# Nanobody substitutions against an SCP2 domain-containing protein

The target is an SCP2 domain-containing protein from unclassified Oceanospirillaceae.

Target sequence: MLDLEDLFQQMQQRFNAQAAENIEAVFQYNLSDQQAFSCEIKDASCSFKSGVHAAPDIVLTLSSDLIVEIIAGQADAMPAFMEGSIVAEGDLTLAPALASLFANANE

Starting nanobody, numbered sequentially along the chain: QVQLQESGGGLVQAGGSLRLSCAASGSTVSDQDMTWYRQAPGKQREWVATMKKDGRIHYASSVEGRFTLSRDNAKNTVYLQMNSLKPEDTAVYYCNLYEDDDDYWGQGTQVTVSS

Predicted structure:
């Protein structure tokens, strides 16, 4: 079972503020096997909350195993989108930005 | 105090149309993010559509092309026009107003689509 507070900490550590300078958006993550969470990007900062955000710009559906692998650099988000392992709804122009917003620990 | 009142739900045949209304008091709909969610029995609440305060509108893929968000600023009301309704659209529909990191929900309106 994924610990959301630990996940938020890891995602915060990987957050790239320079990539976020021109982005103001709410990314809703619907995890297929546990509680959802959201990431609000504003003023080159990110903030995480458990649960469903009231006003998302893009809604992503994926497994908790997959998001952990992506954050750890063990899987790539774009191939996952192409094969349907991540389903995106809403403002799809935001989906490519995820790779630059949350870089691997080695980047 | 912010209050939201949904209306316009009801029973309709598949292929029909309904228009839901969300009337707000205590806040101005044109200054805030407004969202519709729906919840069918035994399912999690599902995002339907959002109108951001800057005018951008986004829809869930299951309703895009069939549902349209709009607002009437004089009546302080947002609308969800639902066309080509399907039985899977059956749910309680909730309006949400998001203001300064707080969200406000209405009590919901039932939409039932019969085959």
């Amino acid at each position: 079972m994924l610990d959301l507070e630990d996940l938020f900490q890891q995602m915060q550590q990987r957050f790239n503020a320079q990539a976020a300078e021109n982005i103001e958006a709410v990314f809703q993550y619907n995890l297929s096997d546990q509680q959802a969470f959201s990431c609000e990007i504003k003023d080159a900062s990110c903030s995480f909350k458990s649960g469903v955000h009231a006003a998302p710009d893009i809604v992503l559906t994926l497994s908790s195993d997959l998001i952990v692998e992506i954050i750890a650099g063990q899987a790539d988000a774009m191939p996952a989108f192409m094969e349907g392992s991540i389903v995106a709804e809403g403002d799809l122009t935001l989906a490519p930005a995820l790779a630059s917003l949350f870089a691997n620990a080695n980047e | 105090q912010v209050q939201l009142q949904e209306s316009g739900g009801g029973l309709v045949q598949a292929g029909g149309s309904l228009r839901l209304s969300c009337a707000a008091s205590g806040s101005t709909v044109s200054d805030q993010d407004m969202t519709w969610y729906r919840q069918a029995p035994g399912k999690q609440r599902e995002w339907v559509a959002t109108m951001k305060k800057d005018g951008r509108i986004h829809y869930a893929s299951s309703v895009e092309g069939r549902f349209t968000l709009s607002r009437d600023n004089a009546k302080n009301t947002v609308y969800l026009q639902m066309n080509s309704l399907k039985p899977e659209d059956t749910a309680v529909y909730y309006c949400n107003l998001y203001e300064d990191d707080d969200d406000y929900w209405g009590q919901g309106t039932q939409v039932t689509v019969s085959s």

All structures here are computed, as is every judgment that a change strengthens, weakens or preserves binding; nothing is measured.

## E to H at position 99 and D to G at position 101

Both substitutions remove an acid from the nanobody's CDR3. The starting design has no reliable placement on the target, so neither old residue has known contacts.

The result is a large predicted gain, and this variant becomes the parent sequence. Neither H99 nor G101 touches the target consistently. Shedding negative charge may ease the approach to an acidic target, but this variant cannot separate the two effects.

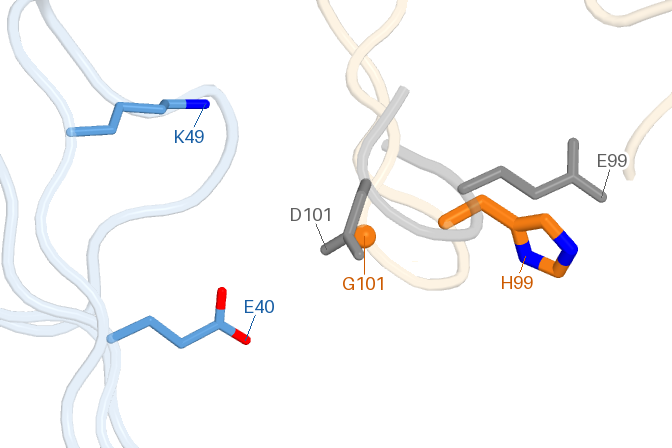
E to H at position 99 and D to G at position 101, with old side chains in gray, new ones in orange, and target E40 and K49 in blue. Throughout, dashed lines are the polar contacts of just the one model drawn; the discussion ignores those that don't recur across predictions.

## H to R at position 58

H58, in CDR2, rests against the target's G90 and D91 loop.

Arginine is predicted to impair binding severely, and the complex no longer has a dependable arrangement. Although it could in principle pair with target D91, its long, flexible chain may replace a compact ring poorly.

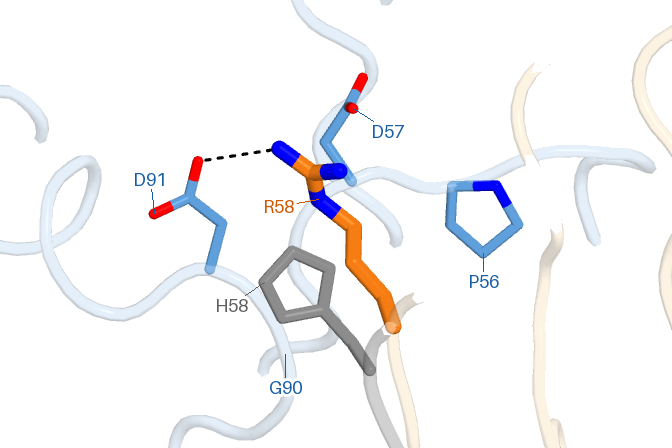
H to R at position 58, with target P56, D57, G90 and D91.

## T to L at position 50

T50, also in CDR2, only grazes target P56.

Predicted binding is essentially unchanged, so the parent sequence stays. L50 brushes target P56 and D57, while contact with target A54 passes from the nanobody's Y98 to its Y37. The extra hydrophobic bulk seems to fit without finding much to grip.

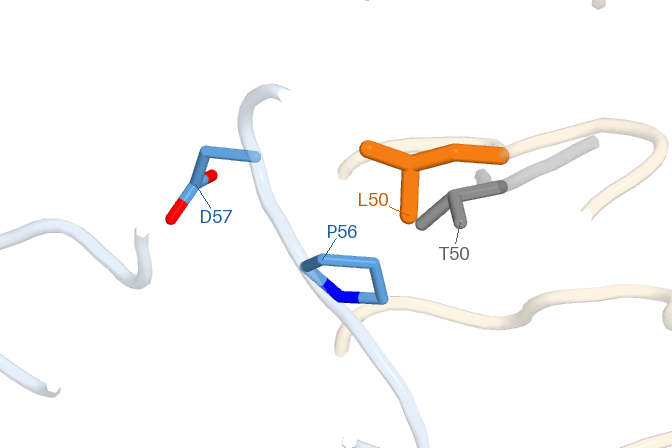
T to L at position 50, with target P56 and D57.

## K to F at position 52 and N to R at position 96

K52 in CDR2 forms a salt bridge with target D57, and N96 in CDR3 sits against target A54.

By the model, this variant is far less likely to bind, and its position on the target becomes uncertain. Phenylalanine cannot neutralize an aspartate, and arginine may crowd the space beside the alanine. Either could be responsible.

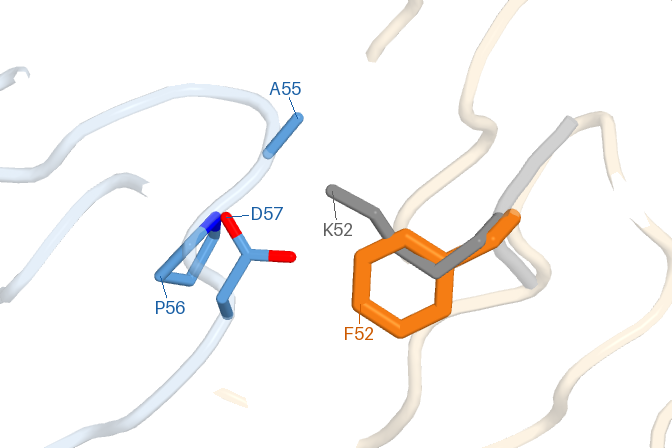
K to F at position 52, overlaid on the parent's pose, with target A55, P56 and D57.

## T to W at position 35 and Y to V at position 98

T35 in CDR1 touches target A54 and hydrogen-bonds to its backbone. Y98 in CDR3 hydrogen-bonds to target E40 and lies against it and target H53, A54 and A55.

The pair brings a large predicted loss, with no trustworthy pose. Tryptophan may be too big for the threonine's place, while valine has neither the tyrosine's reach nor its hydroxyl. Their separate costs are unknown.

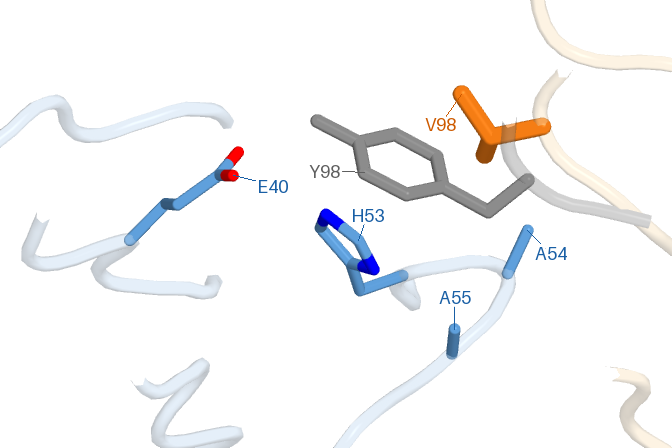
Y to V at position 98, overlaid on the parent's pose, with target E40, H53, A54 and A55.

## Y to G at position 59 and D to Q at position 103

Y59 in CDR2 makes glancing contact with target G90, and D103 in CDR3 leans on target A54.

Modelled binding holds level, and neither substitution is kept. G59 has no lasting contact. Q103 meets target H53 and A54 and hydrogen-bonds to the A54 backbone, which the nanobody's W105 now approaches by touching the same alanine. These additions either matter little or offset the missing tyrosine.

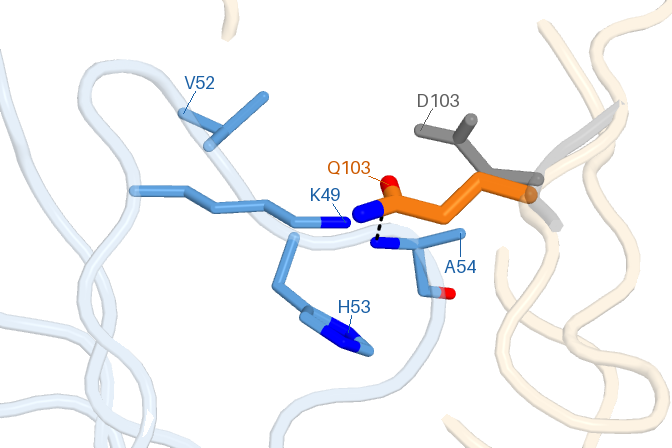
D to Q at position 103, with target K49, V52, H53 and A54.

## H to F at position 58

This substitution replaces the histidine ring lying over target G90 and D91 with a less polar ring.

It is predicted to improve binding, and the variant becomes the parent sequence. F58 keeps the same partners. Glycine leaves its backbone exposed, and a flat, nonpolar face probably covers that surface well. The interface also shifts: the nanobody's Y37 gains contact with target A54 and P56, its Y98 leaves target A54 and A55, and its D33 sits near the like-charged target D57. The neutral leucine variant at position 50 shows those same shifts, so the ring itself is the likelier explanation.

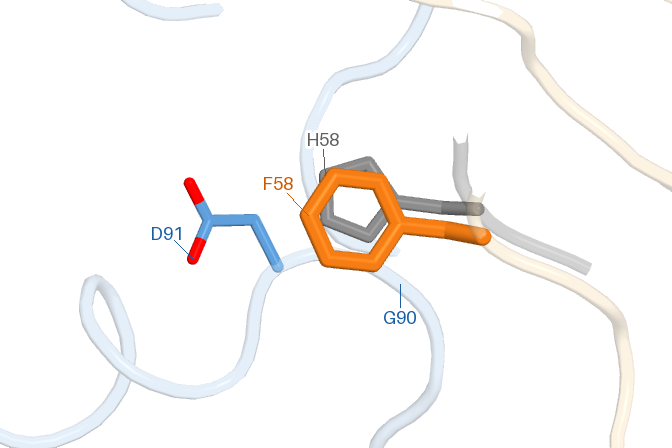
H to F at position 58, with target G90 and D91.

## L to H at position 97 and D to L at position 103

L97 in CDR3 scarcely reaches target A54. In the current parent sequence, D103 touches that alanine and also forms a salt bridge with target K49.

A large predicted loss follows. Both new residues still meet target A54, H97 only faintly, but the salt bridge is gone and the nanobody's Y37 loses target A54 and P56. The missing charge pair is one plausible cause, and a polar ring disturbing the base of CDR3 is another.

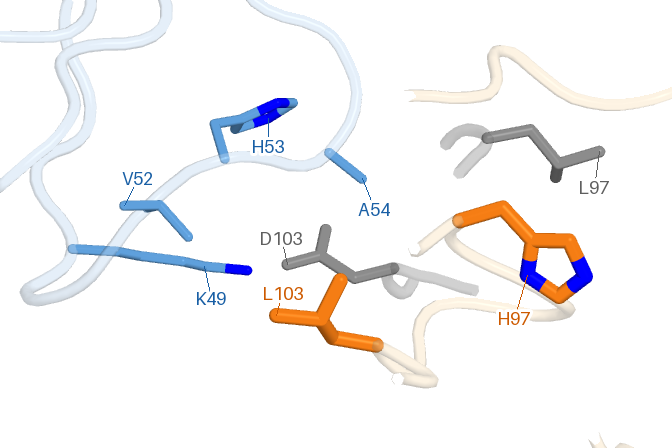
L to H at position 97 and D to L at position 103, with target K49, V52, H53 and A54.

## T to R at position 50

Here the threonine that skims target P56 gives way to a long, positive side chain.

The model finds binding much less likely and settles on no clear arrangement. Since leucine was tolerated in the earlier parent sequence, added size alone is an incomplete explanation. Arginine's greater length or the cost of burying its charge may be the problem, even with target D57 nearby.

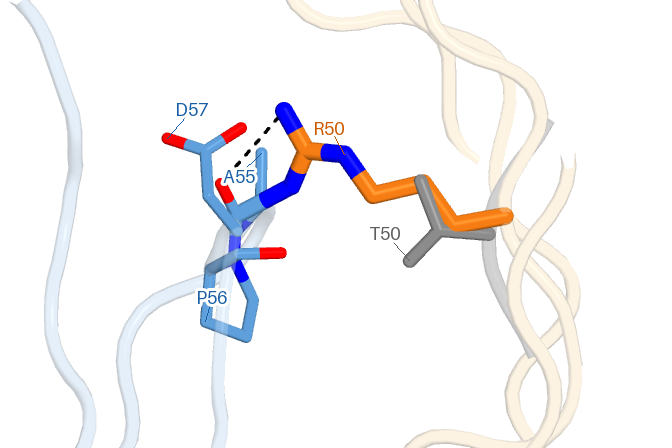
T to R at position 50, with target A55, P56 and D57.

## T to S at position 35 and Y to F at position 98

T35 hydrogen-bonds to the backbone of target A54. Y98 lies against target E40 and H53 and hydrogen-bonds to E40.

Together these small trims are predicted to impair binding. S35 preserves its backbone bond and F98 keeps both neighbors, but without a hydroxyl it cannot bond to target E40. The nanobody's Q44 also loses a bond to the backbone of target Q34, though its T50 gains one to that of target P56. The tyrosine hydroxyl is a likely factor, but the threonine's methyl may count too.

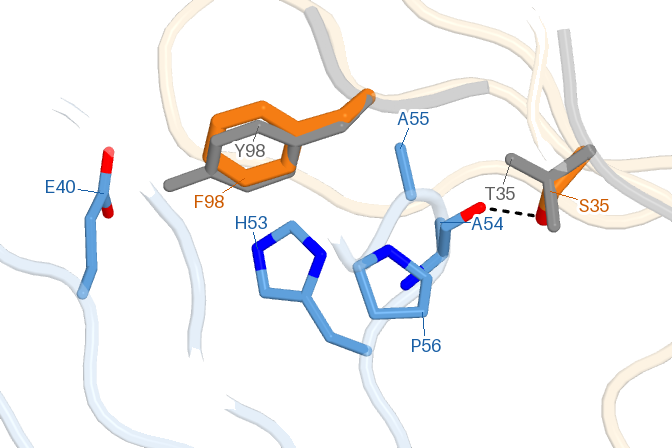
T to S at position 35 and Y to F at position 98, with target E40, H53, A54, A55 and P56.

## F to I at position 58

The phenylalanine covering target G90 and D91 becomes a branched aliphatic residue.

Predicted binding drops sharply. I58 touches target D57 and G90 but misses D91, and the nanobody's Y37 loses its hydrogen bond to target Q28 and its contact with target H53. Hydrophobicity alone appears insufficient here, and a flat shape probably helps seat the whole interface.

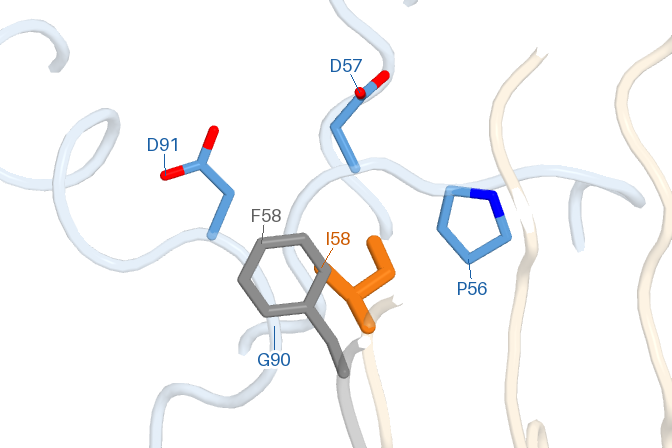
F to I at position 58, with target P56, D57, G90 and D91.

## Y to Q at position 98

This time the tyrosine that bonds to target E40 and lies beside target H53 changes alone.

The outcome is a predicted loss. Q98 hydrogen-bonds to target H53 but gives up E40 and the ring's packing. With the earlier phenylalanine variant, this suggests that tyrosine suits the site by supplying both a broad surface and a well-placed hydroxyl.

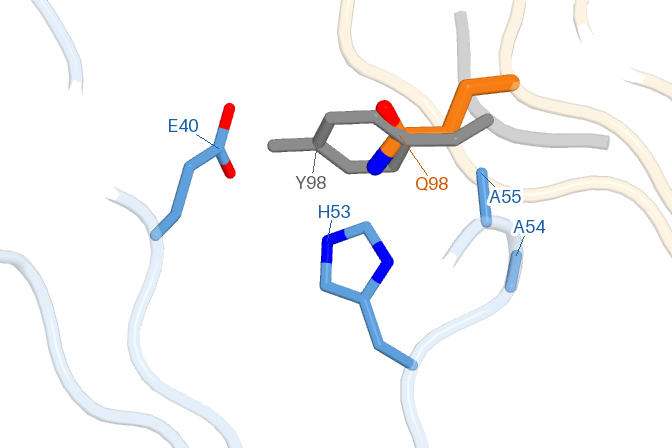
Y to Q at position 98, with target E40, H53, A54 and A55.

## F to H at position 58 and H to Y at position 99

F58 lies over target G90 and D91, whereas H99 has no persistent target partner.

This variant is much less likely to bind, by the model. H58 keeps the same neighbors, Y99 finds none, and the nanobody's Y37 withdraws from target A54 and P56. Restoring histidine undoes an earlier gain, but the loss is larger than that gain, hinting that Y99 also costs something the contacts do not reveal.

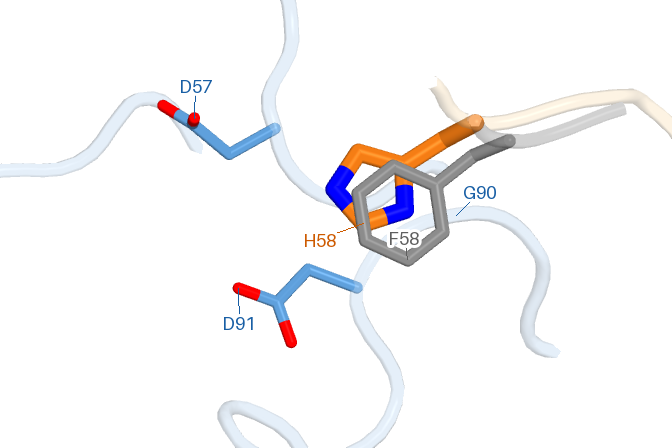
F to H at position 58, with target D57, G90 and D91.

## G to D at position 101

G101 makes no sustained contact with the target, and this substitution restores the starting aspartate.

The prediction hardly moves, and glycine stays. D101 comes near the like-charged target E40 without evident penalty. This suggests that the first variant's gain owed more to position 99, although position 58 has changed since then.

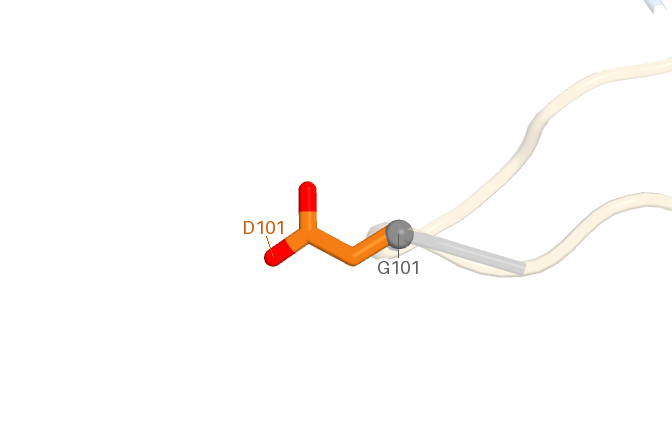
G to D at position 101, with no target residue near enough to draw.

## D to Q at position 33 and D to Y at position 103

D33 in CDR1 sits close to another acid, target D57. D103 pairs with target K49 and touches target A54.

The substitutions are predicted to impair binding greatly, leaving no well-defined complex. Any relief of repulsion at position 33 may be outweighed by a lost salt bridge and added bulk at 103, but Q33 could itself be harmful.

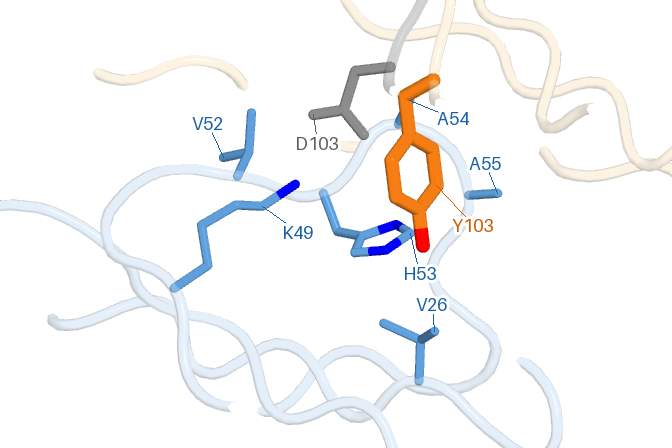
D to Y at position 103, overlaid on the parent's pose, with target K49, V52, H53, A54 and A55.

## F to S at position 58 and D to W at position 103

F58 covers target G90 and D91, while D103 supplies the charge partner for target K49.

The model gives a large loss and cannot place the nanobody reliably. Serine offers little surface, and tryptophan puts a bulky, uncharged ring where an acid was, so both changes could contribute.

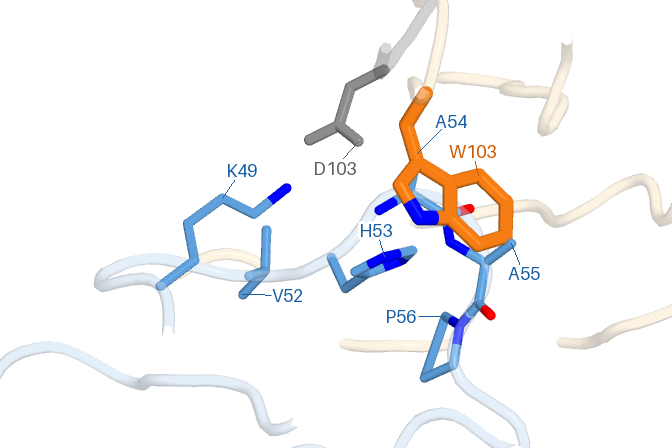
D to W at position 103, overlaid on the parent's pose, with target K49, V52, H53, A54, A55 and P56.

## F to S at position 58

Now the ring over target G90 and D91 is removed while D103 stays.

Serine alone produces a large predicted loss, though a pose survives. S58 reaches only target G90. The nanobody's Y37 loses target P56, and its Q44 loses a bond to the backbone of target A36. As with isoleucine, removing the ring seems to unsettle contacts well beyond this position.

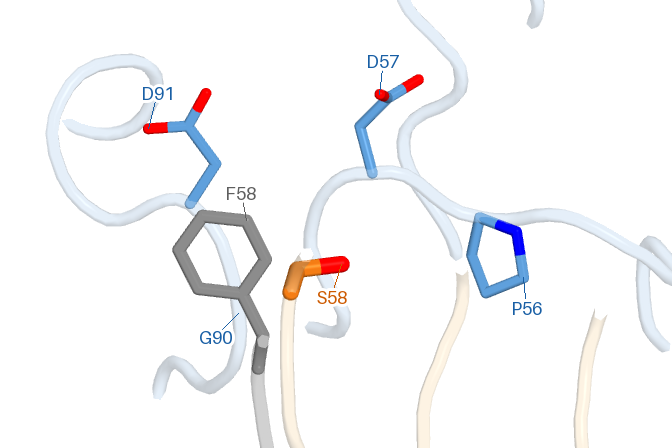
F to S at position 58, with target P56, D57, G90 and D91.

## L to M at position 97

L97 has only marginal contact with target A54, and methionine is a similarly sized hydrophobic replacement.

Binding becomes far less likely by the model, and no convincing pose remains. Target contacts do not explain this. The branched leucine may support the shape of CDR3, which would also fit the earlier loss involving H97.

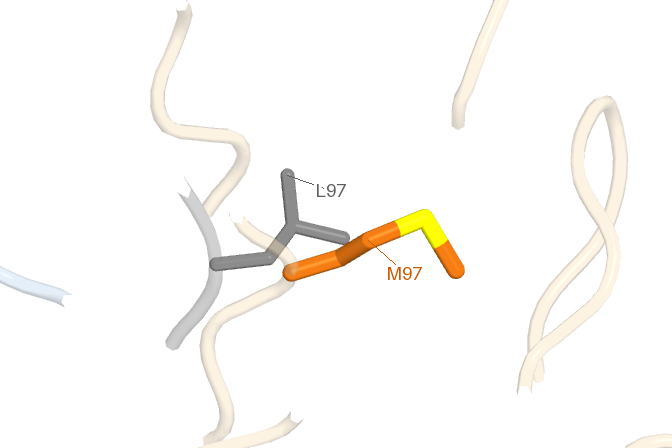
L to M at position 97, with no target residue near enough to draw.

## What the predictions favor for this target

The best design carries H to F at position 58, E to H at position 99 and D to G at position 101. It has a confidently modelled interface and a large predicted gain over the start.

Final sequence: QVQLQESGGGLVQAGGSLRLSCAASGSTVSDQDMTWYRQAPGKQREWVATMKKDGRIFYASSVEGRFTLSRDNAKNTVYLQMNSLKPEDTAVYYCNLYHDGDDYWGQGTQVTVSS

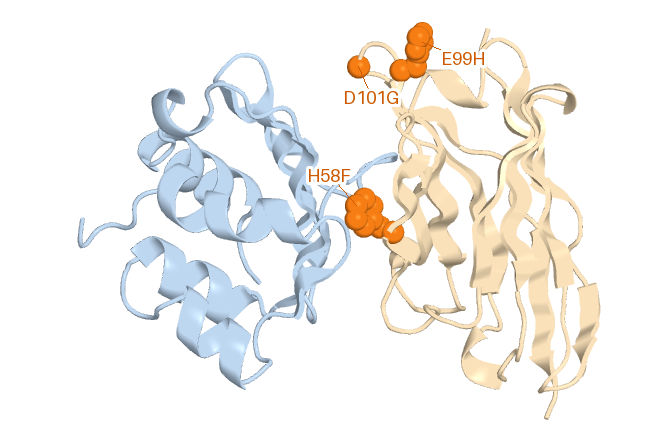
The whole final complex, with the target in pale blue, the nanobody in pale orange, and side chains that differ from the start as orange spheres.

The predictions favor a flat aromatic ring at nanobody position 58 over target G90 and D91, with phenylalanine ahead of histidine. Arginine, isoleucine and serine all fare badly there. At position 98 they favor tyrosine, whose ring and hydroxyl together engage target E40 and H53.

The target loop from V52 to D57 is central to the modelled interface. The nanobody's T35 bonds to its backbone and N96 sits against it, while framework residues Y37, R45, W47 and W105 enclose it, largely with aromatic surfaces. Framework Q44 and S61 add hydrogen bonds. These framework roles are inferred from structure alone.

Complementary charges pair nanobody K52 with target D57, nanobody R56 with target D91, and nanobody D103 with target K49. None is tested in isolation. Glutamine at 103 is tolerated in an earlier parent sequence, whereas every variant with a bulky hydrophobic residue there loses heavily, always alongside another substitution.

Finally, the predictions favor keeping L97 and H99 despite their minimal contact with the target. Position 101 accepts glycine or aspartate, and position 50 tolerates leucine but argues against arginine, so an acidic patch nearby is not reason enough to add a positive charge.